# Designing a minibinder against a fungal hydrophobin

A loop tyrosine is the landmark of this site, its large aromatic ring set between a proline and a glutamate in the sequence. It belongs to our target, a hydrophobin from the Hyaloscypha hepaticicola/Rhizoscyphus ericae species complex. The binder is an 84-residue miniprotein with three helices.

Target sequence: MRFSTTSLMPLLPLLTTTTTAFSCNSTFPLTVCCGAYIPYETGSATDLAIFCGPAPLNSTIDMATNITSTEAYCPAAASVTDQRYPGCCQRYESREEMAFNCLPQ

Starting binder: NNAKPVDDPELLRQIVKDLKEAHAIYVELLEGGGYSLQEKKEMAREVLRRVTKILEKYREHFPQRVIDTLEETMAVAQAIIDAN

The two are predicted to dock like this:
């Protein structure tokens, strides 16, 4: 039944899964969106990340100062298992969709 | 998230290696061209074998989201194996 799926389009999940903009510092400069973060060593500040892609960027201009600000975000996914989460990493291997030395944001 | 941290660099290398190898086959299965249905089923069986073993060996180190994603991968592979 095609009509039931379109009438229940999940605006509510989009509203409840709003993404937060983030930025990375120079120590962990790569902005990524990853499916999961695997902790490495108790007390380690850095994780292995998997199912990663580069984070989309959004730029805005402060009209009072004319300064451009650029921030990353991870788009909301249609399902929870497809959702990718923000991270700041030292190395990203795009072919393998893996990132290394990551701080989840 | 109750995953046991990976405390051993060699274990981390094994996890990375096993994940990369399974991922390469899975991407080729989903995005590659020129495969017959039987060839796709063989690739899907290999993905299923590798991901099952990854979960058997490393489950305690994986946050639930990693486990869920790997189980979804297994379900996709199984659906291809079962296709006509």
């Amino acid at each position: 039944m095609r009509f039931s799926t379109t009438s229940l389009m999940p605006l509510l999940p989009l509203l409840t899964t709003t993404t937060t903009a983030f930025s990375c510092n120079s120590t962990f400069p790569l902005t990524v969106c990853c499916g999961a973060y695997i902790p490495y060593e108790t007390g380690s500040a850095t994780d292995l990340a998997i199912f990663c892609g580069p984070a989309p960027l959004n730029s805005t201009i402060d009209m009072a100062t004319n300064i451009t600000s650029t921030e990353a975000y991870c788009p909301a996914a249609a399902s929870v298992t497809d959702q990718r989460y923000p991270g700041c990493c030292q190395r990203y291997e795009s072919r393998e969709e893996m990132a290394f030395n990551c701080l989840p944001q | 998230n109750n995953a046991k941290p990976v405390d051993d660099p060699e274990l981390l290398r094994q996890i990375v290696k096993d994940l990369k190898e399974a991922h390469a086959i899975y991407v080729e299965l989903l995005e590659g061209g020129g495969y017959s249905l039987q060839e796709k089923k063989e690739m899907a069986r290999e993905v299923l074998r590798r991901v099952t073993k990854i979960l058997e060996k490393y489950r305690e180190h994986f946050p639930q989201r990693v486990i869920d994603t790997l189980e979804e991968t297994m379900a996709v592979a199984q659906a291809i194996i079962d296709a006509n």

Every structure and every effect on binding described here is a computer prediction, not a measurement.

At the start, the binder's N-terminal loop lies along the target's Pro39 to Thr42, including that tyrosine, Tyr40. Binder helix 1 reaches the target's Leu48, while helix 3 meets the target's Ala36 and Tyr85. Each trial mutates the best binder so far, called the incumbent, and is compared with it.

## 1. Leu19 to Met, Thr69 to Asn

This pair brings a predicted gain. In helix 1, Leu19 only grazes the target's Ile50, whereas Met19 packs against both Ile50 and Phe51. A longer, flexible side chain plausibly reaches this hydrophobic patch more easily. In helix 3, Thr69 brushes the target's Thr81, and Asn69 adds only faint contact with Gly35 and Val80. The credit cannot be divided, and both mutations enter the incumbent.

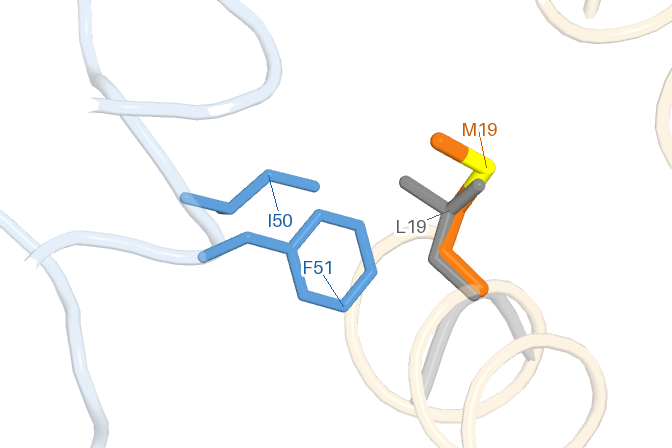
Leu19 to Met beside the target's Ile50 and Phe51, with the old side chain gray, the new one orange and target residues blue. In every panel, a dashed line is a polar contact in that particular model; the description keeps to bonds found in a majority of the models.

## 2. Met19 to Ile, Val66 to Phe

The predicted loss is large, and the binder has no reliable placement. Ile19 is shorter than methionine and may fall short of the target's Ile50 and Phe51. Phe66 puts a bulky ring where valine, in helix 3, rests on the target's Ala36. Either could be responsible.

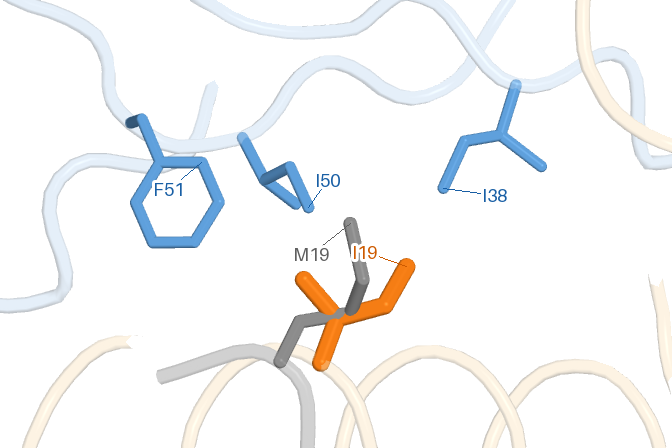
Met19 to Ile, with the target's Ile38, Ile50 and Phe51.

## 3. Val6 to Met, Thr73 to Gln

These mutations give a large predicted loss and leave the complex uncertain. In the incumbent, Val6 packs on the target's Tyr40 and forms backbone hydrogen bonds with Pro39 and Tyr40. Beta-branched valine favors an extended backbone, which methionine may support less well. Thr73, in helix 3, only skims the target's Thr81, but its mutation cannot be cleared of blame.

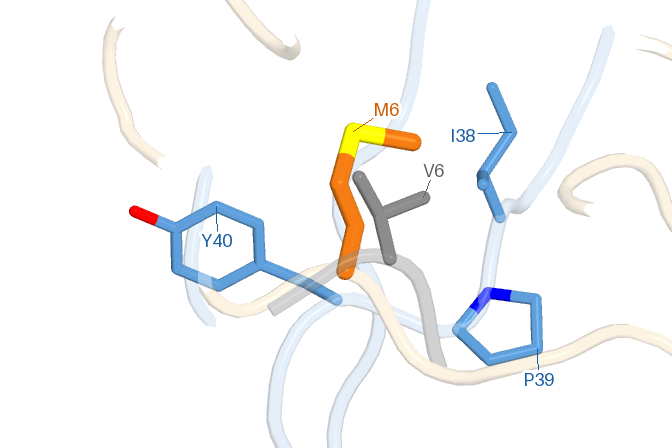
Val6 to Met, with the target's Ile38, Pro39 and Tyr40.

## 4. His23 to Arg

On its own, this mutation yields a large predicted gain. His23, in helix 1, packs against the target's Phe51. Arginine keeps that contact and adds a hydrogen bond to the backbone of the target's Thr81. Its long stem and hydrogen-donating tip seem to serve both partners, outweighing any repulsion from the target's nearby Arg84. Arg23 joins the incumbent.

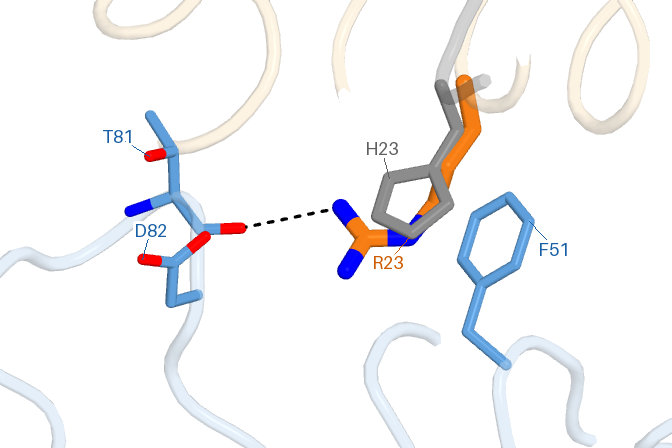
His23 to Arg, with the target's Phe51, Thr81 and Asp82.

## 5. Lys20 to Val, Pro63 to Gly

A large loss is predicted. Lys20, in helix 1, forms a salt bridge and a hydrogen bond with the target's Glu96, the latter to its backbone, and packs on Met98. Val20 trades all this for contact with the target's Phe51. Gly63 gives up the loop proline's packing on the target's Pro39. The binder shifts, and new salt bridges, from its Arg23 and Glu72 to the target's Glu97 and Arg84 respectively, apparently fail to compensate.

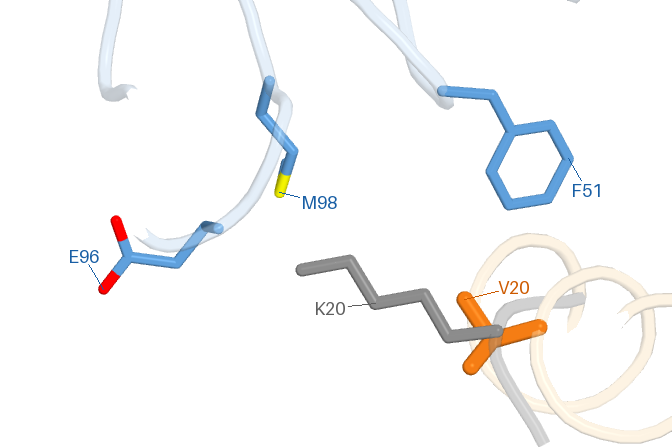
Lys20 to Val, with the target's Phe51, Glu96 and Met98.

## 6. Lys4 to Trp, Val6 to Leu

The result is a large predicted loss, with no trustworthy pose. Lys4 has little contact with the target's Pro39, so tryptophan adds bulk at the fringe. Leu6 stays hydrophobic but changes the shape presented to the target's Tyr40. As in trial 3, valine may suit this backbone pairing best, though neither trial isolates it.

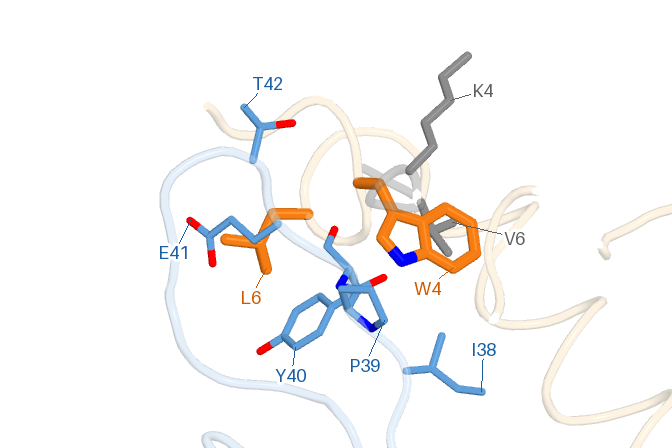
Val6 to Leu and Lys4 to Trp on the incumbent's pose, along the target's Ile38 to Thr42.

## 7. Pro5 to His, Arg23 to Lys

Together these produce a large predicted loss. His5 keeps proline's contacts with the target's Tyr40, Glu41 and Thr42, adding Pro39 and a hydrogen bond to the Ser44 backbone, but it lacks proline's rigidity. Lys23 still packs on the target's Phe51, yet loses the bond to Thr81. Positive charge alone may not replace arginine's reach and geometry.

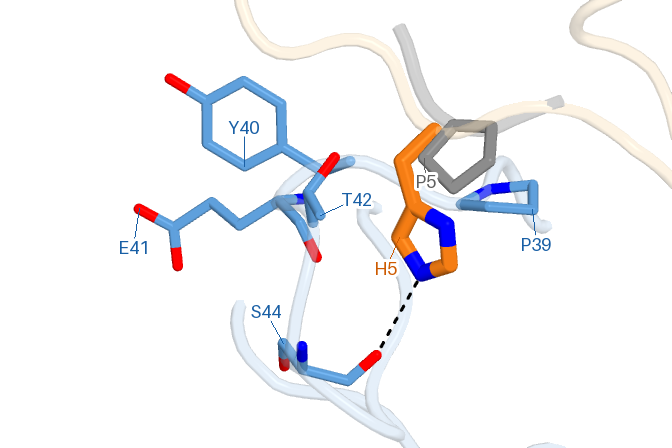
Pro5 to His, with the target's Pro39 to Thr42 and Ser44.

## 8. Val16 to Ile, Arg23 to Glu

The prediction is for a large loss. In helix 1, Ile16 packs on the target's Ile50 and Met98 just as valine does. Glu23 retains the target's Phe51, but a carboxylate cannot donate the hydrogen bond to Thr81. The binder moves, and its Asp7, Tyr26 and Glu72 lose contacts. Position 23 is the likelier cause, despite the removal of a like-charge pair.

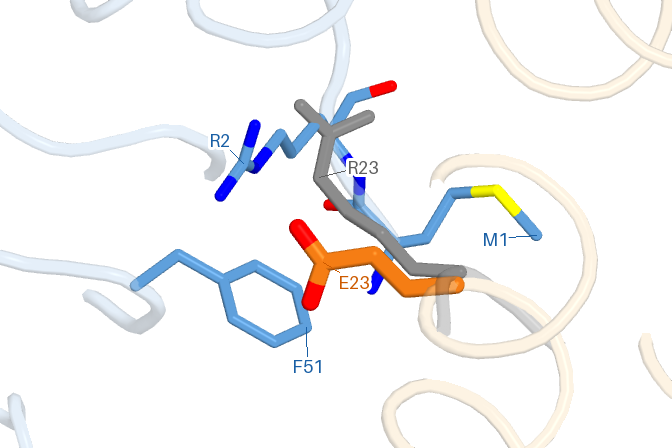
Arg23 to Glu, with the incumbent laid onto the new pose and the target's Met1, Arg2 and Phe51 drawn.

## 9. Ala3 to Ser, Arg65 to His

Predicted binding is essentially unchanged. Ser3 loosens alanine's contact with the target's Pro39. In helix 3, His65 keeps arginine's packing on the target's Tyr85 and also engages Tyr37, including a hydrogen bond to its backbone. The binder's Val6 and Asn69 gain hydrogen bonds while its Asp7 loses contacts. These changes may cancel out, and the incumbent stays.

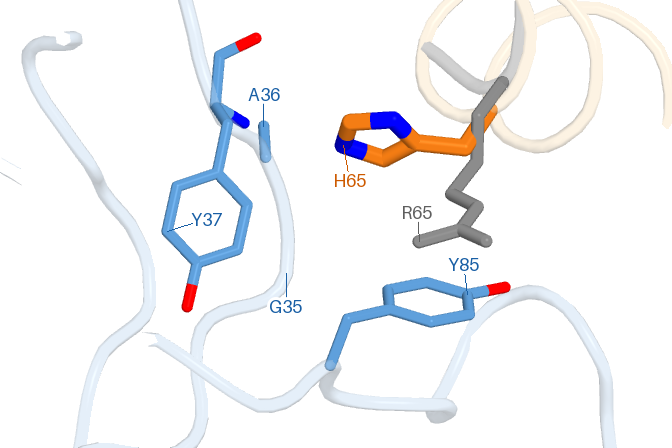
Arg65 to His, with the target's Gly35, Ala36, Tyr37 and Tyr85.

## 10. Leu12 to Ile, Arg23 to Leu

This combination incurs a large predicted loss, and no dependable pose emerges. Leu12, in helix 1, packs on the target's Tyr40 and Leu48, where isoleucine's earlier branching may fit poorly. Leu23 has no polar tip for the target's Thr81 backbone. Its failure would agree with the lysine and glutamate variants, although each carries a second mutation.

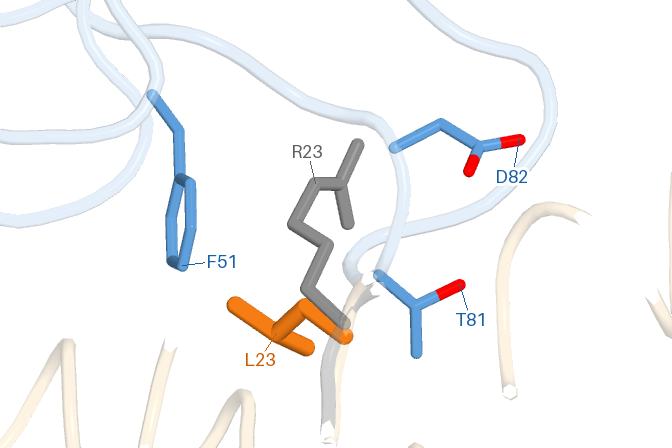
Arg23 to Leu on the incumbent's pose, with the target's Phe51, Thr81 and Asp82.

## 11. Lys4 to Ala, Arg65 to Val

Here the predicted loss is large, with the binding position unresolved. Ala4 replaces a lysine that hardly reaches the target's Pro39. Val65 lacks the flat group that arginine or histidine can offer the target's Tyr85, and valine is a modest helix former. Position 65 is a reasonable suspect, but position 4 may matter too.

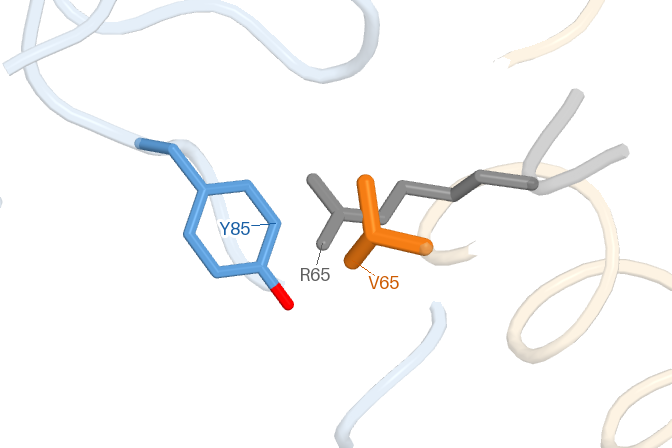
Arg65 to Val, with the target's Tyr85.

## 12. His61 to Tyr

This single mutation causes a large predicted loss. In helix 2, either ring makes only glancing contact with the target's Ile38 and Pro39. Elsewhere, the binder's Tyr26 lets go of the target's Thr81, while the binder's Glu72 gains a salt bridge to the target's Arg84. The contacts do not explain so large an effect.

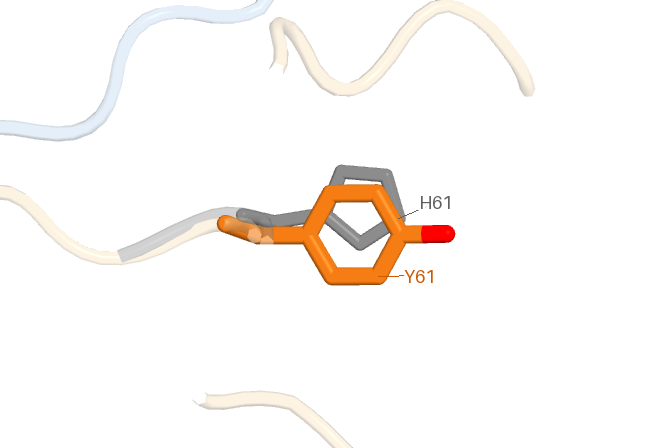
His61 to Tyr, with no target residue close enough to draw.

## 13. Tyr26 to Thr, Ala77 to Val

A predicted gain follows. In helix 1, Thr26 gives up tyrosine's hydrogen bond to the target's Thr81 but still packs there. The binder's Val27 now joins that contact, while its Glu72 leaves. The smaller side chain may let the helix settle closer. Position 77, in helix 3, has no steady target contact before or after, so any contribution is presumably indirect. Both mutations are carried forward.

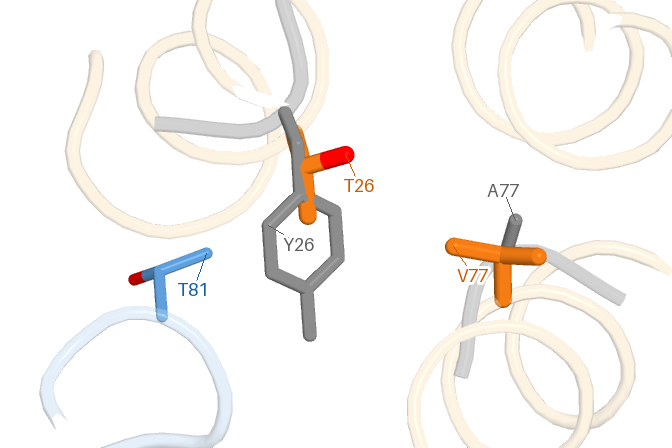
Tyr26 to Thr and Ala77 to Val, with the target's Thr81.

## 14. Leu30 to Pro

Proline brings a predicted loss. Leu30 lightly touches the target's Val80 and Thr81, and Pro30 makes no lasting contact. The binder's Thr26 and Val27 also leave the target's Thr81, and its Lys20 leaves the target's Met98. Proline cannot donate a helical backbone hydrogen bond, so it probably distorts this end of helix 1.

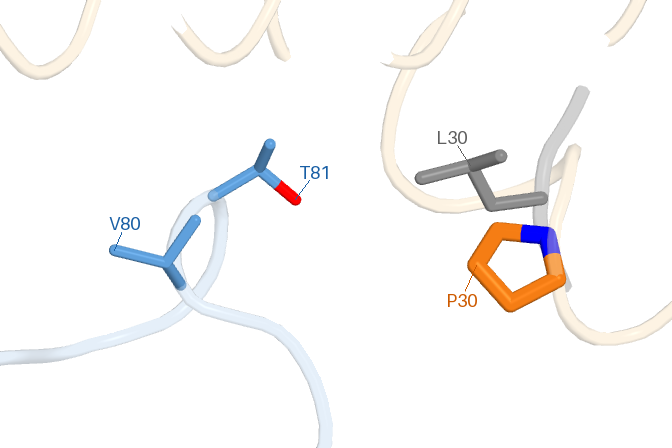
Leu30 to Pro, with the target's Val80 and Thr81.

## 15. Val16 to Glu, Glu31 to Asp

The pair leads to a large predicted loss. Val16 sits against the target's Ile50 and Met98; in a shifted pose, Glu16 meets Leu48 and Phe100 instead. The binder's Ala3, Pro5 and Asp7 lose contacts as well. Asp31, in helix 1, escapes glutamate's like-charge encounter with the target's Asp82, but any benefit is probably swamped by placing a charge on a hydrophobic patch.

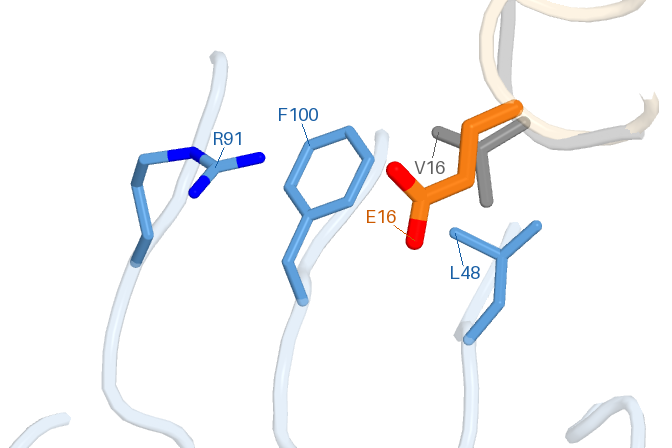
Val16 to Glu, with the incumbent laid onto the new pose and the target's Leu48, Arg91 and Phe100 drawn.

## 16. Lys4 to Phe, Pro5 to Arg

A large predicted loss results, and the binder cannot be placed with confidence. Phe4 enlarges a position at the edge of the target's Pro39. Arg5 removes the ring that packs on the target's Tyr40, Glu41 and Thr42. As in trial 7, losing proline may loosen the binder's loop.

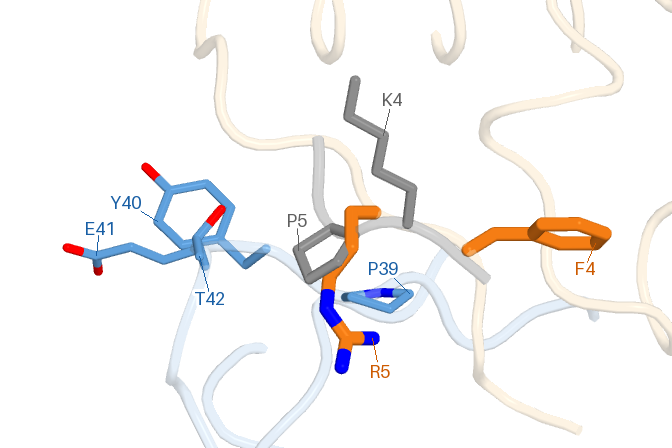
Pro5 to Arg and Lys4 to Phe, along the target's Pro39 to Thr42.

## 17. Leu12 to Phe, Met19 to Glu

These mutations amount to a predicted loss. Phe12 keeps leucine's contacts with the target's Tyr40 and Leu48 and adds Ile38, Ile50 and Met98. Glu19 still lies on the target's Ile50 and Phe51, where its charge is probably costly. The binder's Arg23 and Val27 lose the target's Thr81, and its Lys20 loses the target's Met98. Whether phenylalanine alone would help remains open.

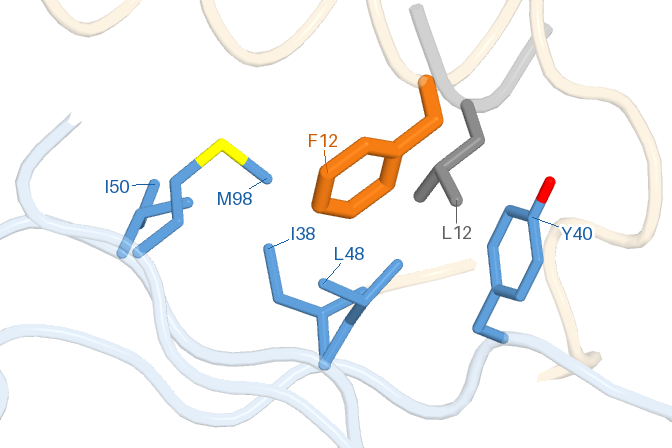
Leu12 to Phe, with the target's Ile38, Tyr40, Leu48, Ile50 and Met98.

## 18. Leu30 to Phe, Asn69 to Ile

The outcome is a large predicted loss. Like leucine, Phe30 stays peripheral, brushing the target's Ser79 and Thr81. In the incumbent, Asn69 hydrogen-bonds to the target's Tyr85, whereas Ile69 can only pack against it. The binder's Arg23 and Val27 again lose the target's Thr81, though its Thr73 gains contact there. The missing hydrogen bonds are a plausible cause.

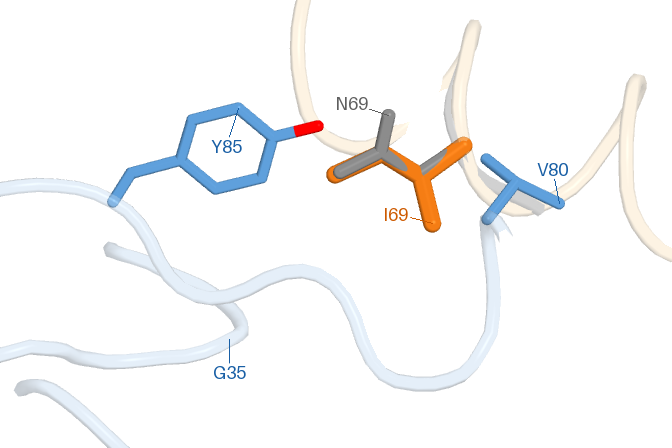
Asn69 to Ile, with the incumbent laid onto the new pose and the target's Gly35, Val80 and Tyr85 drawn.

## What this target wants from a binder

The best design is the incumbent from trial 13, carrying Met19, Arg23, Thr26, Asn69 and Val77. It has a confidently modelled interface and a large predicted gain over the start.

Final binder: NNAKPVDDPELLRQIVKDMKEARAITVELLEGGGYSLQEKKEMAREVLRRVTKILEKYREHFPQRVIDNLEETMAVVQAIIDAN

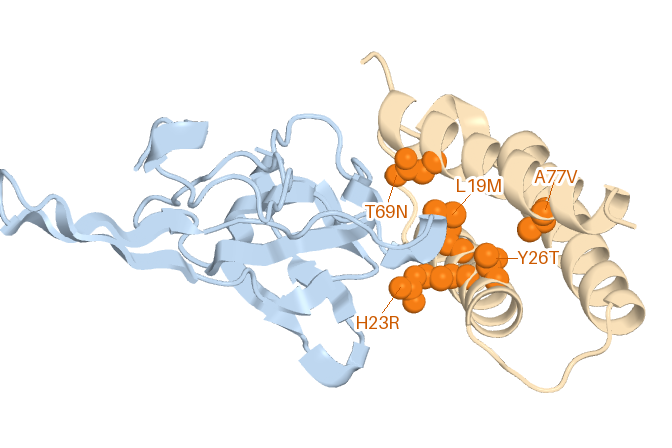
The final complex, with the target pale blue, the binder pale orange and side chains that differ from the start as orange spheres.

Along the target's Pro39 to Thr42, the predictions favor a binder loop with rigid Pro5, compact Val6 and hydrogen-bonding Asp7, whose backbone pairs with the target's. Over the target's Tyr40, Leu48, Ile50, Phe51 and Met98, they favor hydrophobic side chains from helix 1: Leu12, Val16 and Met19.

Around that patch, they favor well-placed polar groups. The clearest case, supported by a single mutation, is the binder's Arg23, which spans the target's Phe51 and the Thr81 backbone. The binder's Lys20 pairs with the target's Glu96, and its Asn69 bonds to the target's Tyr85, against which arginine or histidine at binder position 65 can pack. Small side chains at binder positions 26 and 27 suit the target's Thr81.

The predictions disfavor proline at binder position 30 and tyrosine at 61. Less certainly, since the mutations come in pairs, they also argue against negative charge at 16 or 19 and against replacing Pro5, Val6 or Arg23.